Reshaping a minibinder against a DUF1805 domain protein

A leucine on a short helix is the landmark of this binding site. An asparagine sits a turn away, and charged side chains lie around the edges. The target is a DUF1805 domain-containing protein from Lentisphaeria, and its partner is a helical minibinder of 80 residues. All structures and binding outcomes described here come from computation, not measurement.

Target sequence: MTSETLEIDGTPFTGVRLRTEHTTLLLIQGKKANLGCAYFSLGPADKLGDRFAIVTGVKSFDEMLEARVVAVSNTAALCGVKPEMTGREALLRMERN

Starting binder sequence: SLRKRMEAAINRVFDRYKKTGDLDELIDGLLAVLKKYRDLSDADFNKAVVAMAARFDEDLSEADFDKVGKALMKWYRENP

Here is the predicted structure of the unmutated complex.
Amino acid sequence: MTSETLEIDGTPFTGVRLRTEHTTLLLIQGKKANLGCAYFSLGPADKLGDRFAIVTGVKSFDEMLEARVVAVSNTAALCGVKPEMTGREALLRMERN
Amino acid sequence: SLRKRMEAAINRVFDRYKKTGDLDELIDGLLAVLKKYRDLSDADFNKAVVAMAARFDEDLSEADFDKVGKALMKWYRENP
Repeated sequence: MTSETLEIDGTPFTGVRLRTEHTTLLLIQGKKANLGCAYFSLGPADKLGDRFAIVTGVKSFDEMLEARVVAVSNTAALCGVKPEMTGREALLRMERN
Repeated sequence: SLRKRMEAAINRVFDRYKKTGDLDELIDGLLAVLKKYRDLSDADFNKAVVAMAARFDEDLSEADFDKVGKALMKWYRENP
């Protein structure tokens, strides 16, 4: 597992990589926001009330920021995160509300 | 379907808001819908919540969106 600091529009986030045998799990987190790759499930996020959005087909944090959100947790939706937002927009929306 | 009934209820609350402009009535109406339909499957409930949030962009100013979103998030946090 590795992590690095990311800054988006002046707001800090942490990027986390976790290897499996066949892929790399990617997660970008703020204090409130969570943007994950397709390996993550939103069921637990909805039970916990986490702000969580999913992007697919990504191999780097930069790709996550440019990819379109395909699924959002209930709390993420109530923050104004919508399918088709970029991951960048979704992270800022979740973190700043 | 039960999800479609929830979505229809959401739409009726917004349609009334469009006629009255009463934001507190909108918040109370949306909370009543969330409470009434809380036992939907997680997937169906999420689809209805996403549809609800799409109406925020269509029918609310940015400031009103913020108020409504915060009230509903507070309820959701308090009723896990």

The binder meets the target with its third and fourth helices. Its Val49, Phe56, Leu72 and Met73 gather around that leucine, target Leu78, while its Asn46 and Tyr76 form hydrogen bonds with the asparagine, target Asn74. Salt bridges join binder Asp42 to target Lys47 and binder Asp57 to target Lys82.

Every substitution is made in the binder. Each design is built from and compared with the template, meaning the best design so far, which at first is the starting sequence.

1. Met73 to Val is predicted to be harmful. From helix 4, the methionine reaches target Thr75, Leu78 and Cys79, whereas the shorter valine loses Cys79, so reach may matter here. Elsewhere, binder Lys70 gains a contact with target Asn97, and binder Asp42 loses its salt bridge to target Lys47.

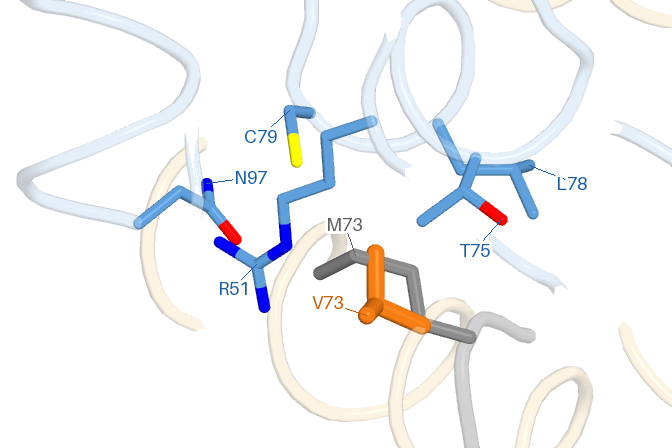
Met73 to Val near target Thr75, Leu78, Cys79 and Asn97, with the old side chain in gray, the new one in orange and target residues in blue. In every panel, a dashed line is a polar contact in that particular model; some don't hold up in repeat predictions, and the text doesn't count them.

2. With Asn46 to Leu and Phe65 to Leu, predicted affinity is much lower. In the template, Asn46 on helix 3 hydrogen-bonds to target Asn74 and the backbone of target Val72, and Phe65 on helix 4 rests on target Gly80. A leucine side chain cannot make those hydrogen bonds, which is a plausible cost. However, the variant has no reliable bound arrangement, and either substitution could be responsible.

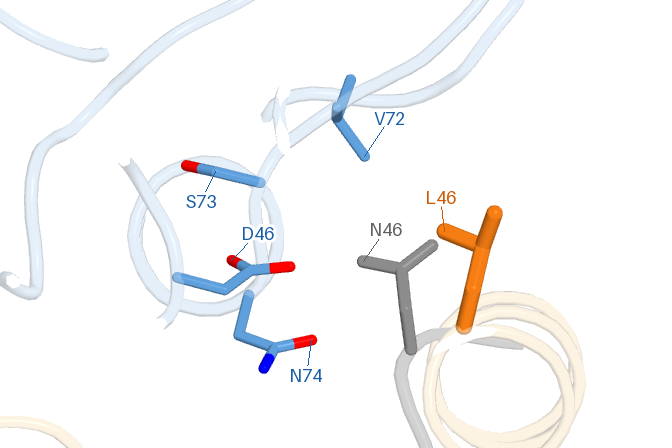
Asn46 to Leu, overlaid on the template's pose, near target Val72, Ser73 and Asn74.

3. The design carrying Met73 to Phe is predicted to bind more weakly. Its placement on the target is uncertain, so the ring's contacts are unknown. Since valine also falls short, the surface formed by target Thr75, Leu78 and Cys79 may prefer a long, flexible chain to either a short branch or a rigid ring.

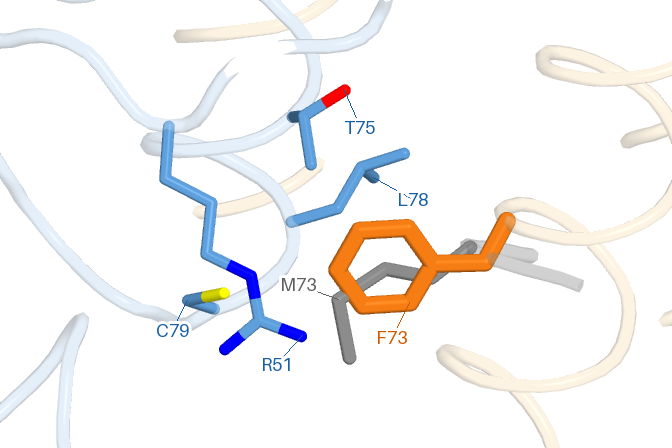
Met73 to Phe beside target Arg51, Thr75, Leu78 and Cys79.

4. Val49 to Ile is predicted to be harmless, with no clear gain either. Both side chains sit against target Asn74 and Leu78 from helix 3, although the variant lacks the salt bridge between binder Asp42 and target Lys47. Isoleucine keeps valine's branch next to the backbone, which may be why its extra carbon is tolerated. The template retains valine.

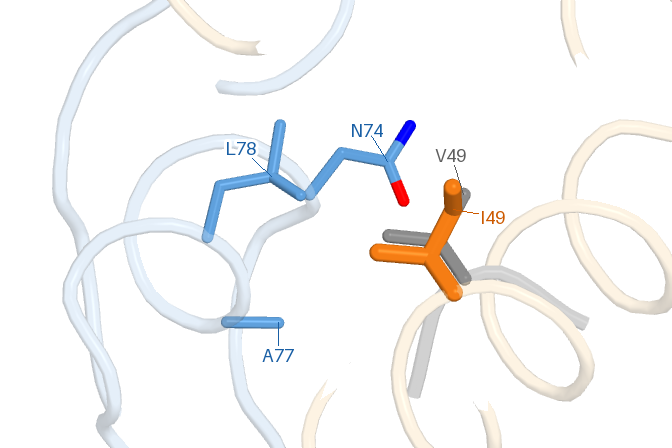
Val49 to Ile with target Asn74, Ala77 and Leu78.

5. Combining Val50 to Lys with Tyr76 to Phe is predicted to be very harmful. Val50 on helix 3 originally touches target Pro83, and lysine brings a charge to that nonpolar contact. On helix 4, phenylalanine lacks the hydroxyl through which Tyr76 bonds to target Asn74 and the backbone of target Asp46. The modelled complex is too uncertain to interpret, and the two effects cannot be separated.

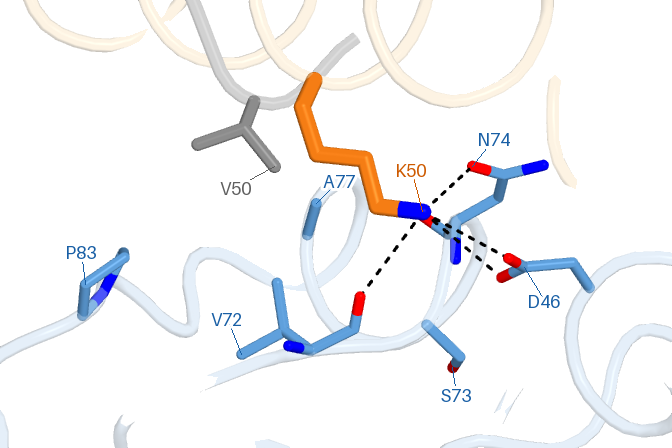
Val50 to Lys with target residues including Val72, Ala77 and Pro83.

6. Phe45 to Pro gives a much lower predicted affinity. The phenylalanine lies against target Asn74, while the proline variant finds no dependable placement. Proline both removes the aromatic ring and interrupts backbone hydrogen bonding in helix 3, so the damage could come from lost packing, a distorted helix or both.

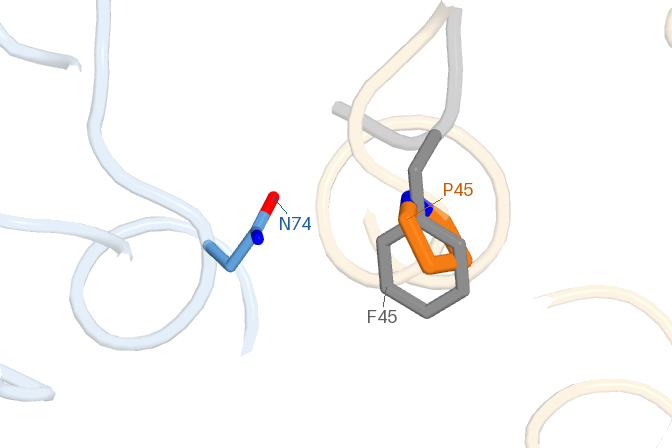
Phe45 to Pro, superimposed on the template's pose, beside target Asn74.

7. After Asp57 to Leu, the design is predicted to bind far more weakly. The aspartate on helix 3 lies against target Lys82 and forms a salt bridge with it. Leucine is similar in size but uncharged, making the lost charge pairing a likely explanation, though there is no trustworthy pose to confirm it.

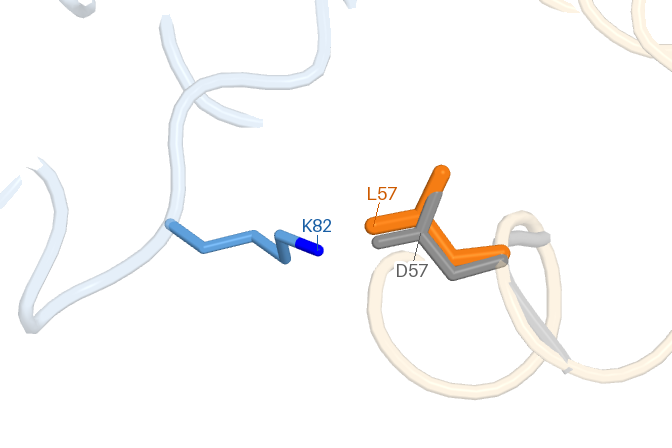
Asp57 to Leu, placed on the template's pose, next to target Lys82.

8. Asp42 to Lys and Val49 to Tyr are together predicted to be strongly harmful. The first puts a positive charge where helix 3 had paired with target Lys47, itself positive. The second puts a large ring where a small valine met target Asn74 and Leu78. Repulsion and crowding are both plausible, but the variant's position is unresolved and neither substitution is isolated.

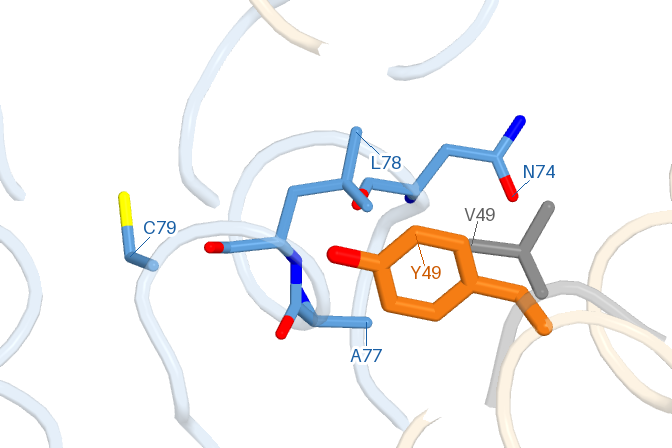
Val49 to Tyr, overlaid on the template's pose, with target Asn74, Ala77, Leu78 and Cys79.

9. With Tyr76 to Leu, predicted affinity is much higher. The tyrosine hydrogen-bonds to the backbone of target Asp46 and to target Asn74, and also lies against target Gly49. Leucine gives all this up and only grazes target Asn74 and Leu78, so the contacts do not explain the gain. One possibility is that a smaller nonpolar side chain lets helix 4 settle more comfortably. This design becomes the template, and Leu76 is carried forward.

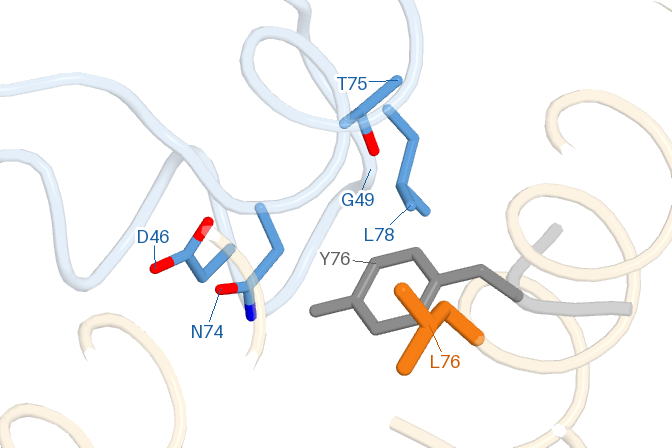
Tyr76 to Leu among target Asp46, Gly49, Asn74 and Leu78.

10. A design with Val49 to Ile and Met52 to Ala is predicted to bind much more weakly. Isoleucine keeps the contacts with target Asn74 and Leu78, but alanine loses the methionine's light touch on target Leu78, and the binder shifts on the target. Because isoleucine was tolerated in design 4, Met52 may support helix 3 more than its faint contact suggests. That comparison used the earlier template, however, so the combination could also be at fault.

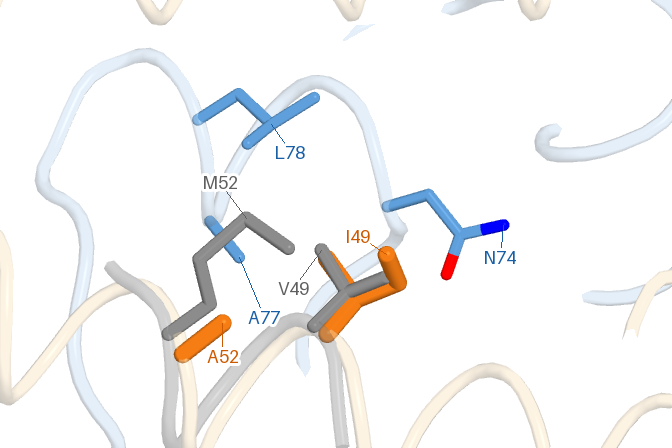
Val49 to Ile and Met52 to Ala near target Asn74, Ala77 and Leu78.

11. Val49 to Leu is predicted to be very harmful. The leucine still meets target Asn74 but loses target Leu78. Binder Ala53 also comes away from target Ala77, while binder Leu76 gains firmer contact with target Leu78. Leucine and isoleucine have the same atoms, so the contrast with design 4 suggests that the position of the branch matters.

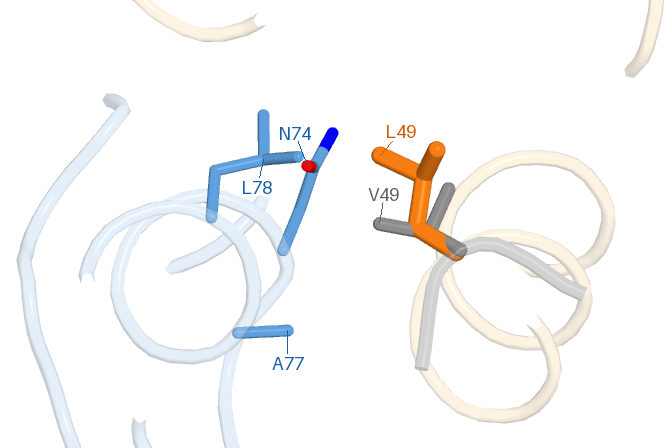
Val49 to Leu beside target Asn74, Ala77 and Leu78.

12. For Lys4 to Glu with Val49 to Met, predicted affinity is lower. Position 4, on helix 1, has no lasting contact with the target in either form, and methionine touches target Asn74 and Leu78 just as valine does. The contacts therefore offer no explanation. A flexible chain may fit less snugly at position 49, but an indirect effect of the charge reversal cannot be excluded.

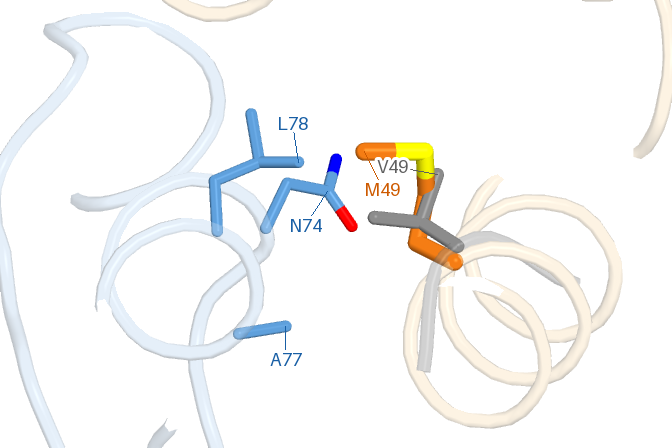
Val49 to Met with target Asn74, Ala77 and Leu78.

13. Glu58 to Gly yields a design predicted to bind far more weakly. Neither residue makes a persistent contact with the target, so the cause is probably within the binder. Glycine favors helices poorly and may loosen helix 3 right beside binder Phe56 and Asp57, which do face the target.

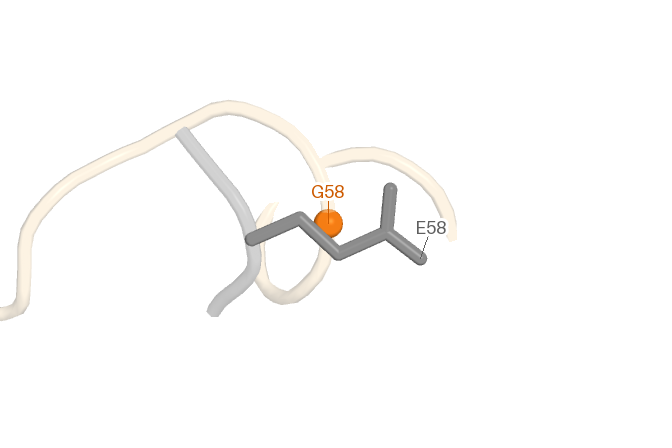
Glu58 to Gly, with no target residue near enough to be shown.

14. Asp57 to Phe is predicted to be harmful. In the current template, the aspartate forms salt bridges with target Lys82 and Arg93. Phenylalanine trades these for packing against target Gly80 and Lys82, apparently an unequal exchange. Together with the leucine of design 7, this points to a preference for negative charge at this basic edge of the site.

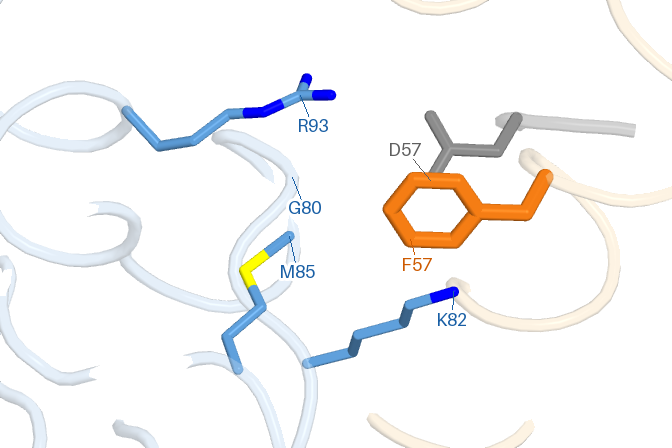
Asp57 to Phe near target Gly80, Lys82, Met85 and Arg93.

15. With Asp42 to Ala and Phe56 to Met, the design is predicted to bind more tightly. Asp42 only brushes target Lys47 in this template, so little seems lost when alanine leaves that contact behind. Methionine takes over the phenylalanine's contact with target Leu78, and binder Phe65 exchanges target Cys79 for Leu78. A flexible side chain may let the cluster close better around the leucine, but the credit belongs to the pair. Both substitutions join Leu76 in the new template.

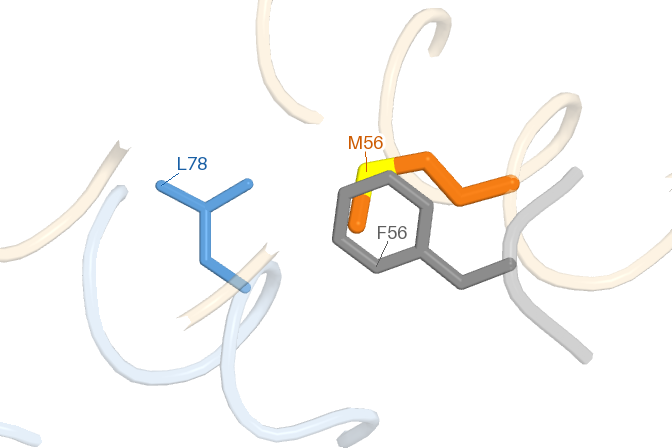
Phe56 to Met beside target Leu78.

16. Val49 to Tyr plus Met73 to Thr leaves predicted affinity much lower. Both original residues touch target Leu78, from different helices, and the variant cannot be placed with confidence. Tyrosine may be too bulky, and threonine too short and polar to cover target Thr75, Leu78 and Cys79. Both ideas agree with earlier designs, though neither is tested alone here.

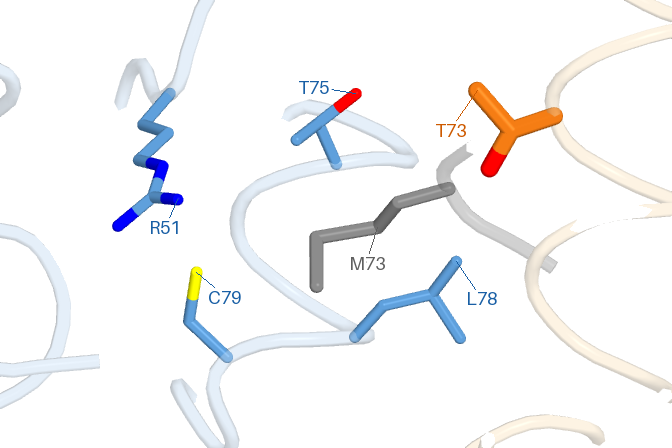
Met73 to Thr with target Arg51, Thr75, Leu78 and Cys79.

17. Pairing Ala42 to Asp with Val49 to Met is predicted to be harmful. Aspartate restores the salt bridge to target Lys47, and methionine retains the contacts with target Asn74 and Leu78, so the contacts alone do not account for the decline. Methionine at position 49 is shared with design 12, which makes it a suspect, but both times it comes with a second substitution.

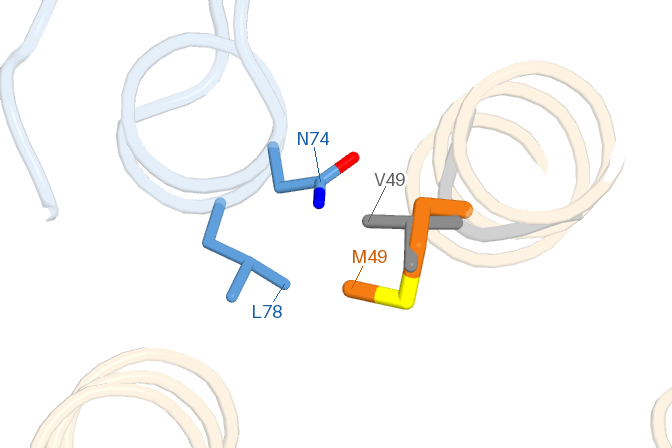
Val49 to Met next to target Asn74 and Leu78.

18. Leu76 to Lys lowers predicted affinity. Leucine lightly touches target Asn74 and Leu78, whereas lysine skims target Asp46 and Asn74 without forming a salt bridge. Binder Phe65 also loses its contact with target Leu78. Leucine thus fares better than both tyrosine and lysine, suggesting that this position suits a moderately sized nonpolar side chain more than one that reaches toward polar partners.

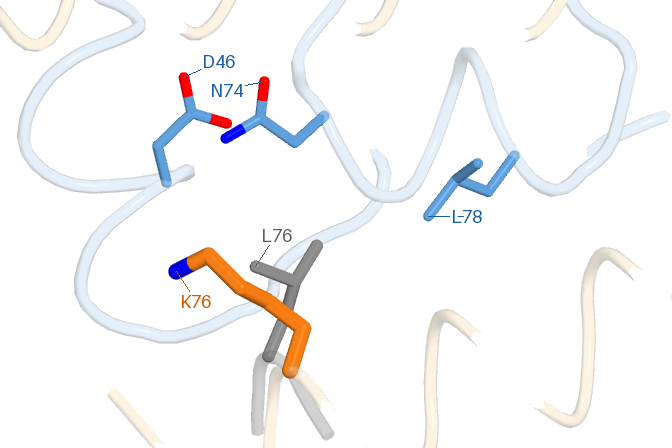
Leu76 to Lys near target Asp46, Asn74 and Leu78.

19. The combination of Glu62 to Pro and Leu72 to Tyr, both on helix 4, is predicted to be strongly harmful. Proline removes the glutamate's salt bridge with target Arg93. Tyrosine keeps the leucine's contact with target Leu78 and extends to target Asn74 and Thr75. Around it, binder Met73 loses target Leu78 and Cys79, and binder Phe45 loses target Asn74, although binder Met52 and Asp57 gain packing against target Leu78 and Lys82, respectively. The ring may displace its neighbors, but the proline could equally be responsible.

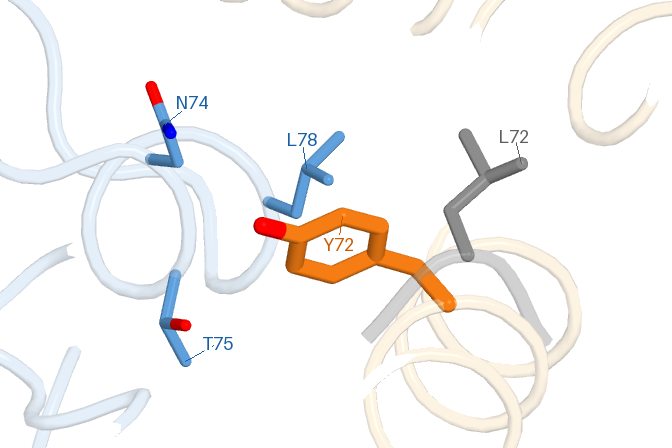
Leu72 to Tyr beside target Asn74, Thr75 and Leu78.

The best design overall is design 15, which differs from the start by Asp42 to Ala, Phe56 to Met and Tyr76 to Leu. It is predicted to bind much more tightly than the starting binder, and its interface is modelled with confidence.

Final binder sequence: SLRKRMEAAINRVFDRYKKTGDLDELIDGLLAVLKKYRDLSAADFNKAVVAMAARMDEDLSEADFDKVGKALMKWLRENP

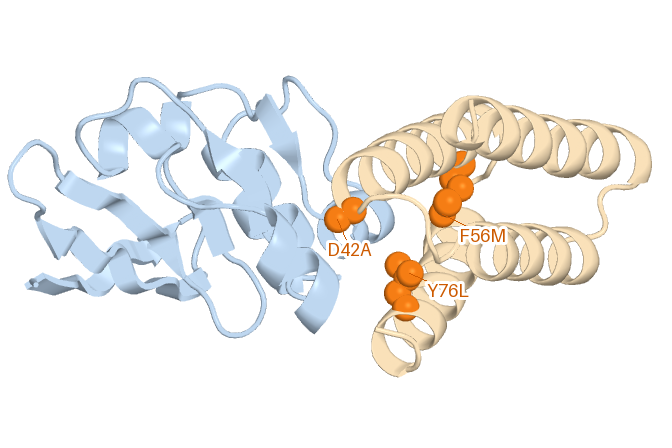
The whole final complex, with the target in pale blue, the binder in pale orange and the side chains that differ from the start as orange spheres.

The predictions favor a binder that surrounds target Leu78 with well-fitted nonpolar side chains, here Val49, Met56, Phe65, Leu72 and Met73. Binder position 49 does best with a compact residue branched next to the backbone, valine or possibly isoleucine. Position 73 prefers methionine's flexible reach, and position 76 prefers leucine even to a tyrosine that makes hydrogen bonds. Methionine at 56 and alanine at 42 are favored as a pair.

Around this center, binder Asn46 bonds to target Asn74 and the backbone of target Val72, while binder Phe45 and Ala53 rest on target Asn74 and Ala77, respectively. Acidic residues answer the basic edge, with binder Asp57 pairing with target Lys82, and binder Glu62 and Asp66 with target Arg93. Of these charges, Asp57 has the most direct support, whereas a salt bridge to target Lys47 appears dispensable.

The predictions argue against leucine at binder position 49, a short or aromatic side chain at 73, a nonpolar one at 57 and lysine at 76. Tyrosine at 49 or 72, methionine at 49 and alanine at 52 also look risky, though each appears only alongside another substitution. Proline and glycine are best kept out of helix 3, even at a position that does not touch the target.